The target is the putative transcriptional regulatory protein pdtaR from Clostridia, possibly a single domain of it: MNQIMIIAGKETEKENLVGLLDCYSDSQILYASNSKQAKEIIASASPALIIINAPLPSESAQDLAIFMTQRTDAAVVVLLPESYRNIKEYSGEDYGILTLYKPFKRSEFDRTVKFAMAFESRIAKIQEKNKKLQKQLSEVRTVHRAKCLLIQHLQMTESQAHRYIEKHAMDCRKSKLEVANSILQTYHET

The starting design is a minibinder of 64 residues: MSKEEKVKELMEELKELVKDDNGGIFKIKGFDDDEWIFWFSPDNKEAFKVFLELLELNGEEYKQ

Computed backbone of the complex, before any changes:
Amino acid sequence: MNQIMIIAGKETEKENLVGLLDCYSDSQILYASNSKQAKEIIASASPALIIINAPLPSESAQDLAIFMTQRTDAAVVVLLPESYRNIKEYSGEDYGILTLYKPFKRSEFDRTVKFAMAFESRIAKIQEKNKKLQKQLSEVRTVHRAKCLLIQHLQMTESQAHRYIEKHAMDCRKSKLEVANSILQTYHET
Amino acid sequence: MSKEEKVKELMEELKELVKDDNGGIFKIKGFDDDEWIFWFSPDNKEAFKVFLELLELNGEEYKQ
């Protein structure tokens, strides 16, 4: 959660932005000077926030921002030149990209970053709950299939199959899922 | 013209001079006590002159 990627054509631009992020001094700063470096970084890192200082030399900052929203869970903030203000295609609103136009107030920057970080945190929490629910569903399905095999091949009642899996898990200090998988392997079910 | 009116005029002039610029960060306080962040090349001499005039009106010293 503590990684912030800054994408800016020059390292001096990155240093200036780090200076504005002083309330996030405990965060690790990842720097990319172009889209190629930024894409390499996200292959092995998961920044919570990506800040793009437009314009980028010979590249569309807006296209890179869209790419980042599609390939990462990061909140994306783009700092755009004032001349872009009335051109809708540069705002990125349809992709959930937050934009801030230069020149800007320090308070506007701080609020934008605070909102971006809060929004990212909410999305991450929802995705964590989704992963837990999907794991629980998969577990229930696997245990159910194992019960069906016990009923079919060993002529157990549903109650007996249920108790068998619970007792075996307890006795062997294994999860119900591990016991269920062993039963599936025993009867060669896929 | 009042100091406030002069500052507003110079702020608008600076915004126009740097609207397509992307260089170093220059900070100046506005009348709302909020700090404004301008982005322009130090080689943009017209913008730099206006920036220094704004600092003088605000009683600020230039700091890198």

The site centers on the target's loop from Lys102 to Lys105. The binder's second strand runs alongside it, pairing backbone to backbone with target Phe104 and Arg106. On one side the target offers a greasy patch formed by Leu17, Leu20 and Phe104; on the other, a binder loop passes target Pro55 and Ser83. All structures and effects on binding described here come from computation, and none has been tested by experiment. Each design is built on the reference, the best design up to that point, and compared with it.

The first design puts isoleucine in place of Gly24, which only grazes target Asn16, and phenylalanine in place of Trp39, which lies against target Leu17, Asn53, Lys102 and Phe104. Predicted affinity rises, and both substitutions enter the reference. Ile24 still only grazes Asn16, while Phe39 keeps the old contacts except Asn53. A smaller aromatic ring may fit this hollow better, or the branched isoleucine may steady the first strand; their contributions cannot be separated.

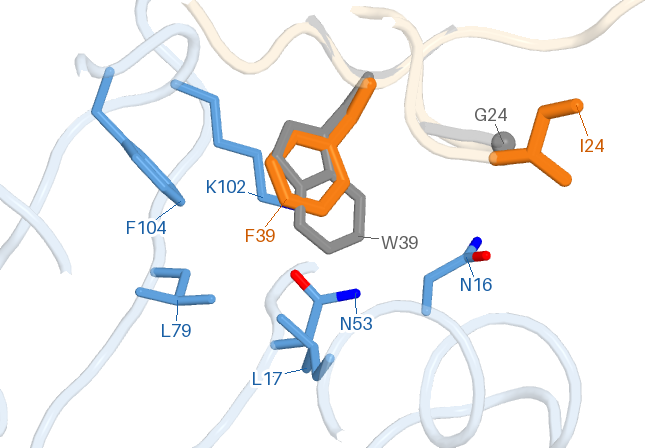
Phenylalanine in place of Trp39 and isoleucine in place of Gly24 near target Asn16, Leu17, Lys102 and Phe104, with old side chains gray, new ones orange and target residues blue. Dashes in these pictures mark polar contacts in a single prediction; some don't hold up in repeat predictions, and the text doesn't count them.

Next come arginine in place of Asn22, asparagine in place of Ile24 and tryptophan in place of Ile37. Asn22 hydrogen-bonds to target Glu13 and Lys102, Ile24 brushes target Asn16, and Ile37 rests on target Leu20, Phe104 and Arg106. The combination is expected to reduce affinity and is set aside. Arg22 loses the hydrogen bonds, Asn24 hardly reaches the target, and Trp37 gives up Arg106. Binder Ile25 also leaves target Leu20, so the bulky indole may crowd that patch.

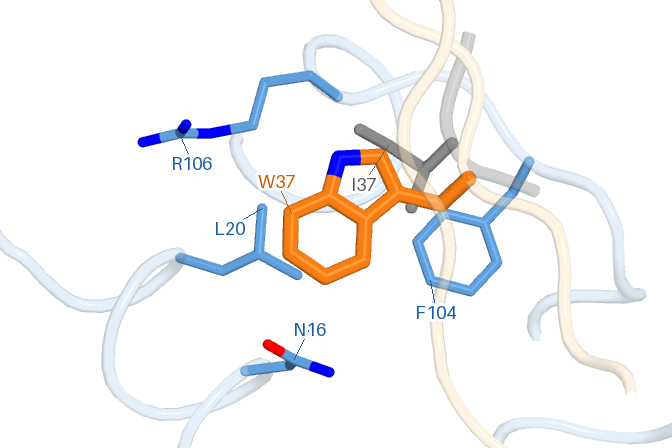
Tryptophan in place of Ile37, with target Asn16, Leu20, Phe104 and Arg106.

Another design has arginine in place of Asp20, which hydrogen-bonds to target Ser83, and serine in place of Asp32, which forms a salt bridge with target Lys105. Predicted affinity falls, and the reference stands. Arg20 scarcely meets Ser83, and Ser32 has no steady partner. Removing these carboxylates probably costs useful polar contacts, and the added positive charge may sit poorly on a site already rich in lysine and arginine.

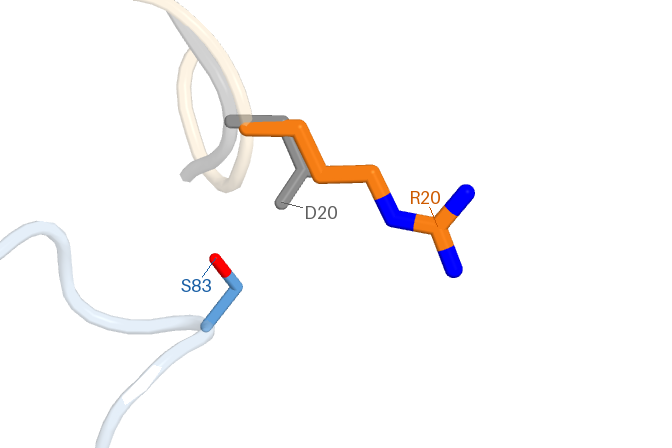
Arginine in place of Asp20, beside target Ser83.

Glutamate in place of Asp21, serine in place of Asn22 and proline in place of Ile25 are then combined. Asp21 has no steady contact, Asn22 bonds to target Glu13 and Lys102, and Ile25 lies on target Asn16 and Leu20. This design is expected to enhance affinity and becomes the reference. Glu21 and Ser22 now make backbone hydrogen bonds to Lys102, Ser22 keeps a bond to Glu13, and Pro25 preserves the isoleucine's packing. Binder Gly23 gains backbone bonds to target Glu13 and Asn53, and Ile24 settles on Glu13. The segment seems to seat more closely as a whole, though no single substitution can be credited.

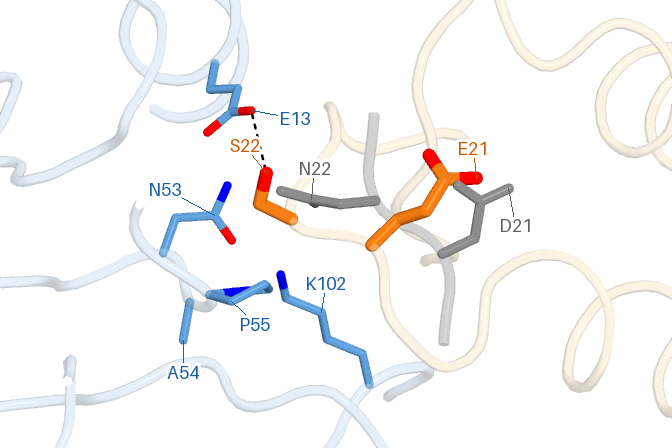
Serine in place of Asn22 and glutamate in place of Asp21, with target Glu13, Asn53, Pro55 and Lys102.

The following design carries arginine in place of Lys15, methionine in place of Asp20 and asparagine in place of Phe38. Lys15 lies across target Glu82 and Pro103 and forms a salt bridge with the glutamate; Asp20 bonds to target Ser83; Phe38 covers Pro103. Predicted affinity falls sharply, and none is kept. Arg15 retains the packing without the salt bridge, Met20 merely skims the surface around Ser83, and Asn38 offers Pro103 a small polar group where there was an aromatic face. Binder Glu21 and Gly23 lose their backbone bonds too, suggesting that the loop has been unseated.

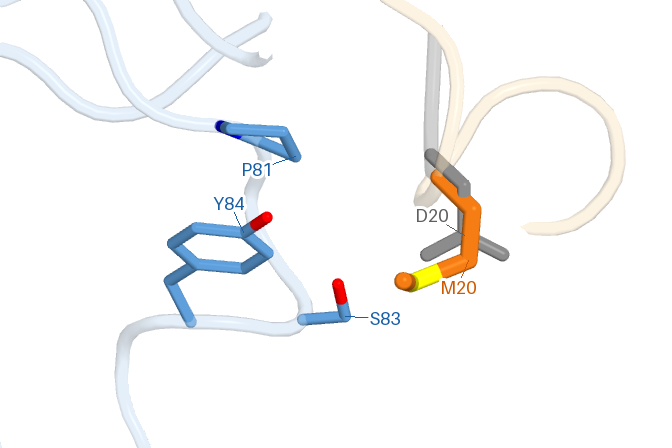
Methionine in place of Asp20, near target Pro81, Ser83 and Tyr84.

Leucine in place of Lys15, the partner of target Glu82 and Pro103, is tried with alanine in place of Phe40 and valine in place of Glu46, neither of which steadily touches the target. The result is lower predicted affinity, so the reference is unchanged. Leu15 touches only Pro103, and binder Glu21 loses its bond to target Lys102. The missing salt bridge may contribute, as may the loss of the large Phe40 side chain from the binder's own fold.

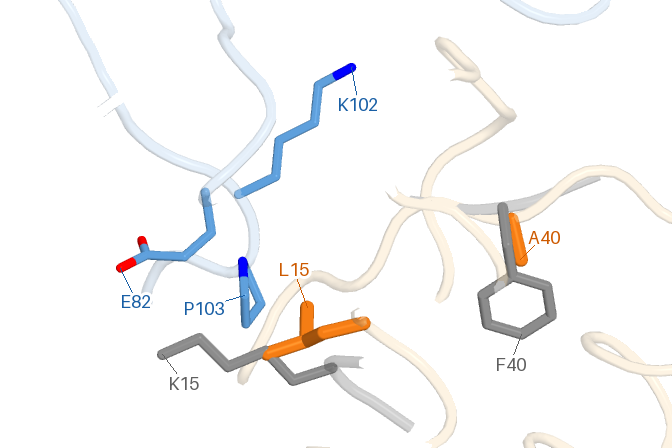
Leucine in place of Lys15 and alanine in place of Phe40, with target Glu82, Lys102 and Pro103.

A single substitution follows: glutamate in place of Asp34, which in the reference leans on target Lys105. It is expected to enhance affinity and is carried forward. Glu34 keeps that contact and adds a hydrogen bond to target Ser107, plausibly because the extra methylene gives the carboxylate more reach. Farther away, binder Lys19 gains a backbone bond with target Glu82, while binder Ser22 slips off target Pro55 and binder Gly23 loses its bond to target Glu13.

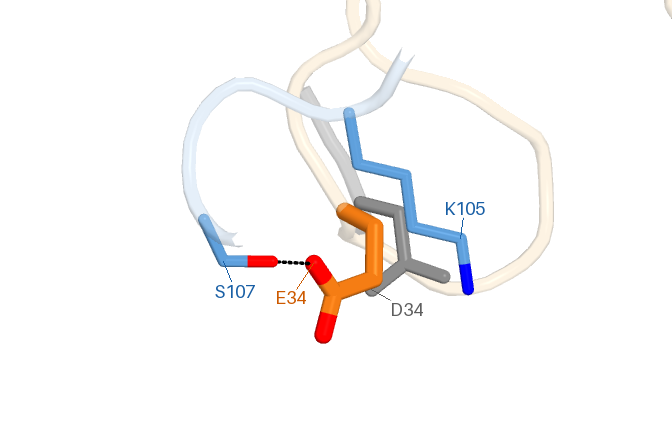
Glutamate in place of Asp34, with target Lys105 and Ser107.

Leucine in place of Lys15 returns, now with alanine in place of Gly30 and proline in place of Glu46. Only the lysine has steady target contacts, with Glu82 and Pro103. Affinity is predicted to fall, and the design is dropped. Leu15 touches both residues but cannot form the salt bridge, and binder Lys19 loses its backbone bonds to target Glu82 and Ser83. Ala30 and Pro46 stay clear of the target.

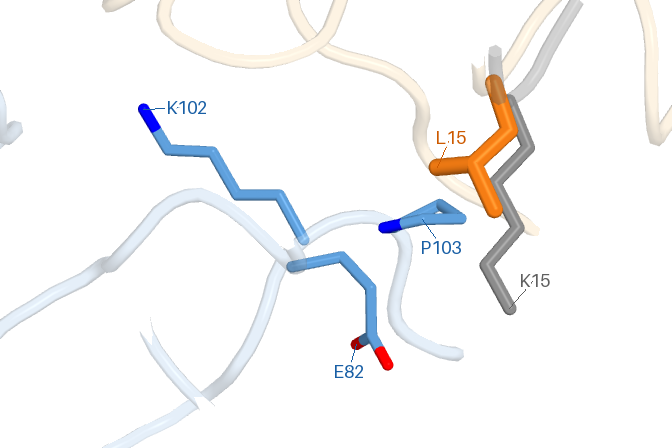
Leucine in place of Lys15, near target Glu82, Lys102 and Pro103.

Proline in place of Glu46 is then examined alone, at a position in the second helix with no steady target contact. Predicted affinity is essentially unchanged, and the reference keeps its glutamate. Pro46 makes no contact either, so it is unlikely by itself to explain the preceding loss.

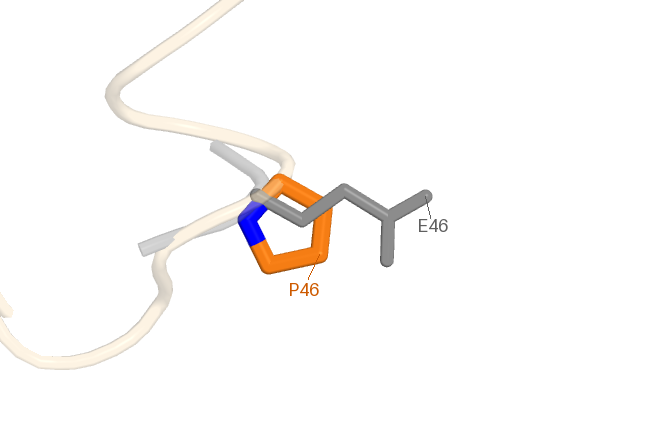
Proline in place of Glu46, with no target residue near enough to be drawn.

On its own, leucine in place of Lys15 alters the side chain that spans target Pro103 and pairs with target Glu82. It is expected to reduce affinity and is not adopted. The packing survives, but the salt bridge goes, together with the backbone pairing of binder Lys19 with target Glu82 and Ser83. Lysine appears to suit the spot because its hydrocarbon stem covers the proline while its charged tip meets the glutamate.

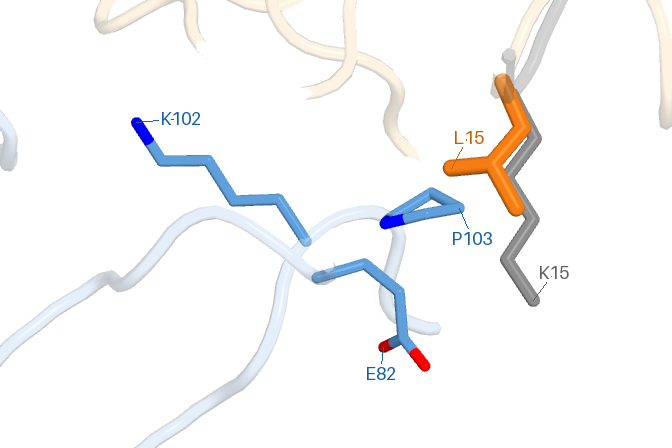
Leucine in place of Lys15, with target Glu82, Lys102 and Pro103.

The next design has threonine in place of Trp36 and glutamine in place of Phe39. Trp36 spreads over target Pro103, Phe104 and Lys105, and Phe39 sits among target Leu17, Asn53, Leu79, Lys102 and Phe104. Predicted affinity drops steeply, and the reference retains both rings. Thr36 gains a hydrogen bond to Lys105, and Gln39 bonds to Asn53 and Lys102, but both leave Phe104, and the glutamine abandons the leucines. The new bonds apparently cannot repay the lost nonpolar burial, since polar groups must give up bonds to water to form them.

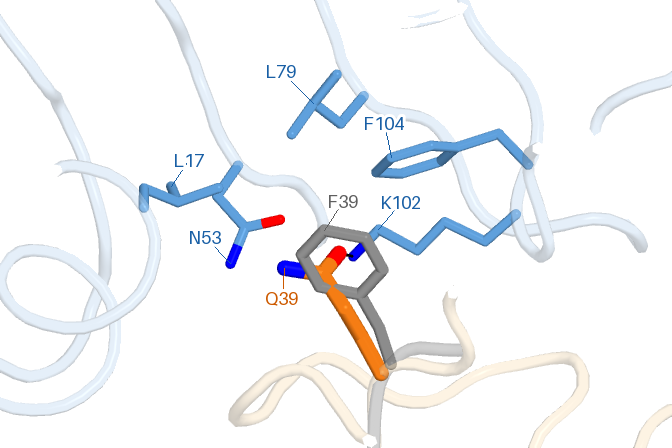
Glutamine in place of Phe39, among target Leu17, Asn53, Leu79, Lys102 and Phe104.

Glutamine in place of Glu9 and glutamine in place of Glu53 neutralize helical binder residues that have no steady target contact. Predicted affinity holds about level, and the reference stays. Neither glutamine engages the target, so these charges seem to matter little.

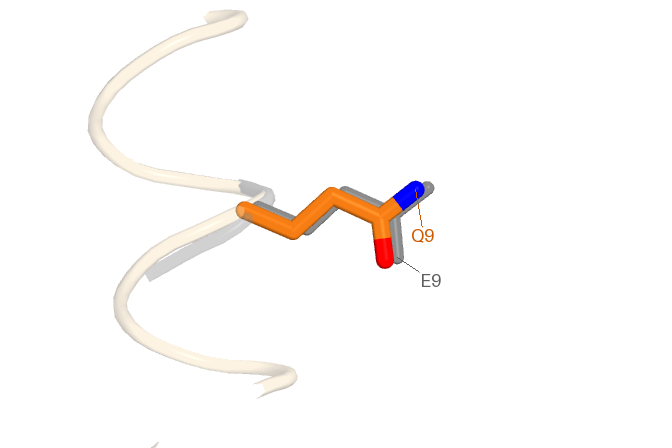
Glutamine in place of Glu9, with no target residue near enough to be drawn.

Asparagine in place of Lys19, tyrosine in place of Ser22 and methionine in place of Ile37 are tested together. Lys19 bonds through its backbone to target Glu82 and Ser83, Ser22 bonds to target Glu13 and Lys102, and Ile37 rests on target Leu20, Phe104 and Arg106. The design is expected to reduce affinity greatly and is discarded. Met37 keeps the isoleucine's contacts, but Asn19 loses hold of the target, and Tyr22 trades its hydrogen bonds for packing on target Pro55 and Pro57. Binder Glu21 also lets go of Lys102, making a displaced loop the likelier cause.

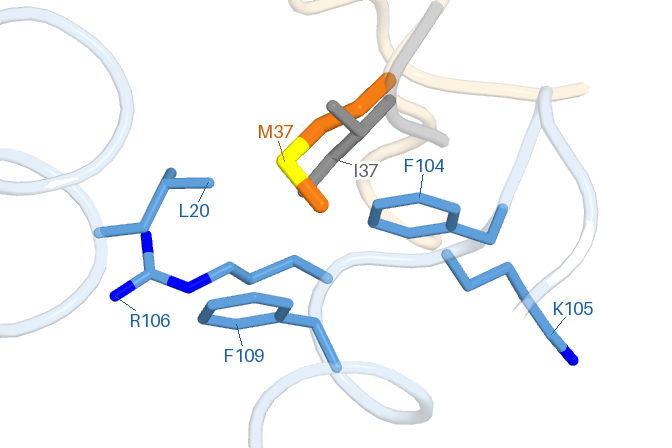
Methionine in place of Ile37, with target Leu20, Phe104, Lys105, Arg106 and Phe109.

Tyrosine in place of Glu21 changes a residue whose contact is a backbone hydrogen bond to target Lys102. Predicted affinity declines, and glutamate remains in the reference. The bond disappears, and the ring only brushes target Ala54, Pro55, Pro81 and Lys102. The side chain probably influences how the backbone lies here, and charge alone seems insufficient, since the earlier aspartate also lacked the bond.

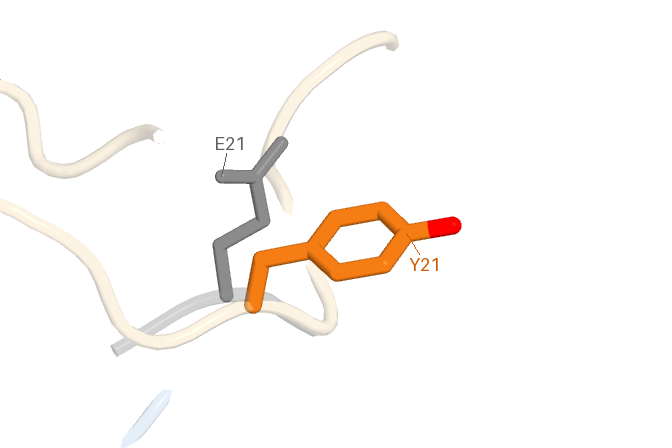
Tyrosine in place of Glu21, with no target residue near enough to be drawn.

Leucine in place of Lys15, which touches target Glu82 and Pro103, is also combined with glutamine in place of Glu9 and proline in place of Phe31, both without steady target contacts. Predicted affinity barely moves, and the reference is retained. The salt bridge and the backbone pairing of binder Lys19 are lost again, while binder Ser22 gains a backbone bond to target Asn53. The contacts do not clearly explain the tolerance, but the cost of Leu15 evidently depends on the surrounding sequence.

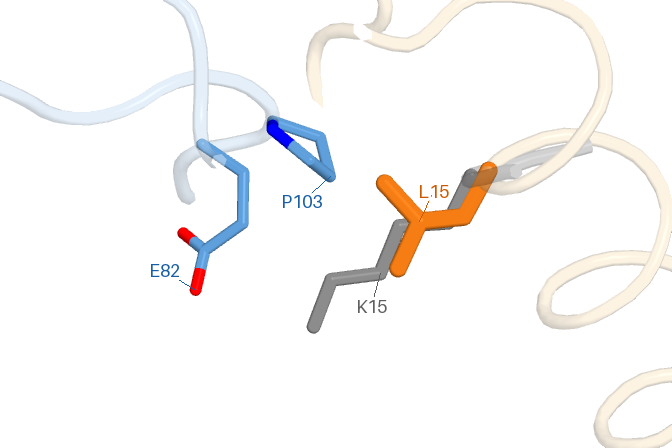
Leucine in place of Lys15, beside target Glu82 and Pro103.

The best design overall is the reference formed by adding Glu34 to Glu21, Ser22, Ile24, Pro25 and Phe39. Its interface is modeled with confidence, and its predicted affinity is far above that of the start: MSKEEKVKELMEELKELVKDESGIPFKIKGFDDEEWIFFFSPDNKEAFKVFLELLELNGEEYKQ

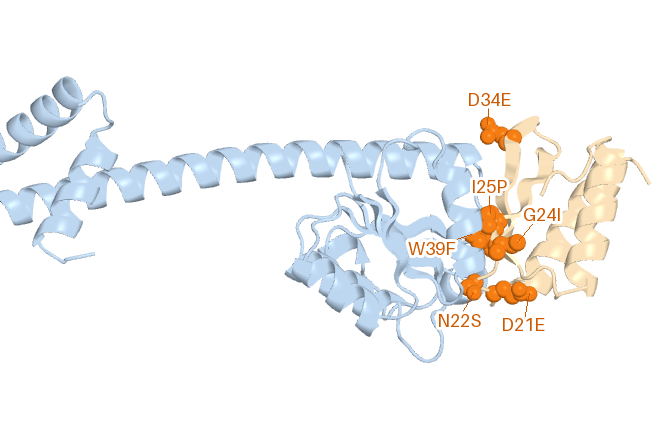
The final complex, with the target pale blue, the binder pale orange and side chains that differ from the start as orange spheres.

For this target, the predictions favor a binder strand paired with target Phe104 and Arg106 and lined with nonpolar side chains: aromatic rings at binder positions 36, 38 and 39, and isoleucine at 37. Acidic residues at 32 and 34 complement target Lys105, with glutamate preferred at 34 for its reach to target Ser107. Lysine at 15 is generally favored against target Glu82 and Pro103.

In the binder's loop, the models favor Lys19, Asp20, Glu21 and a small polar residue at 22, maintaining hydrogen bonds to target Glu13, Glu82, Ser83 and Lys102, with Ile24 and Pro25 lying on the target helix beyond. They disfavor designs that put bulky replacements at 20 to 22, tryptophan at 37 or polar residues in place of the strand's rings, although most of these were tried only in combination. The substitutions examined at 9, 46 and 53, away from the interface, offer no predicted gain.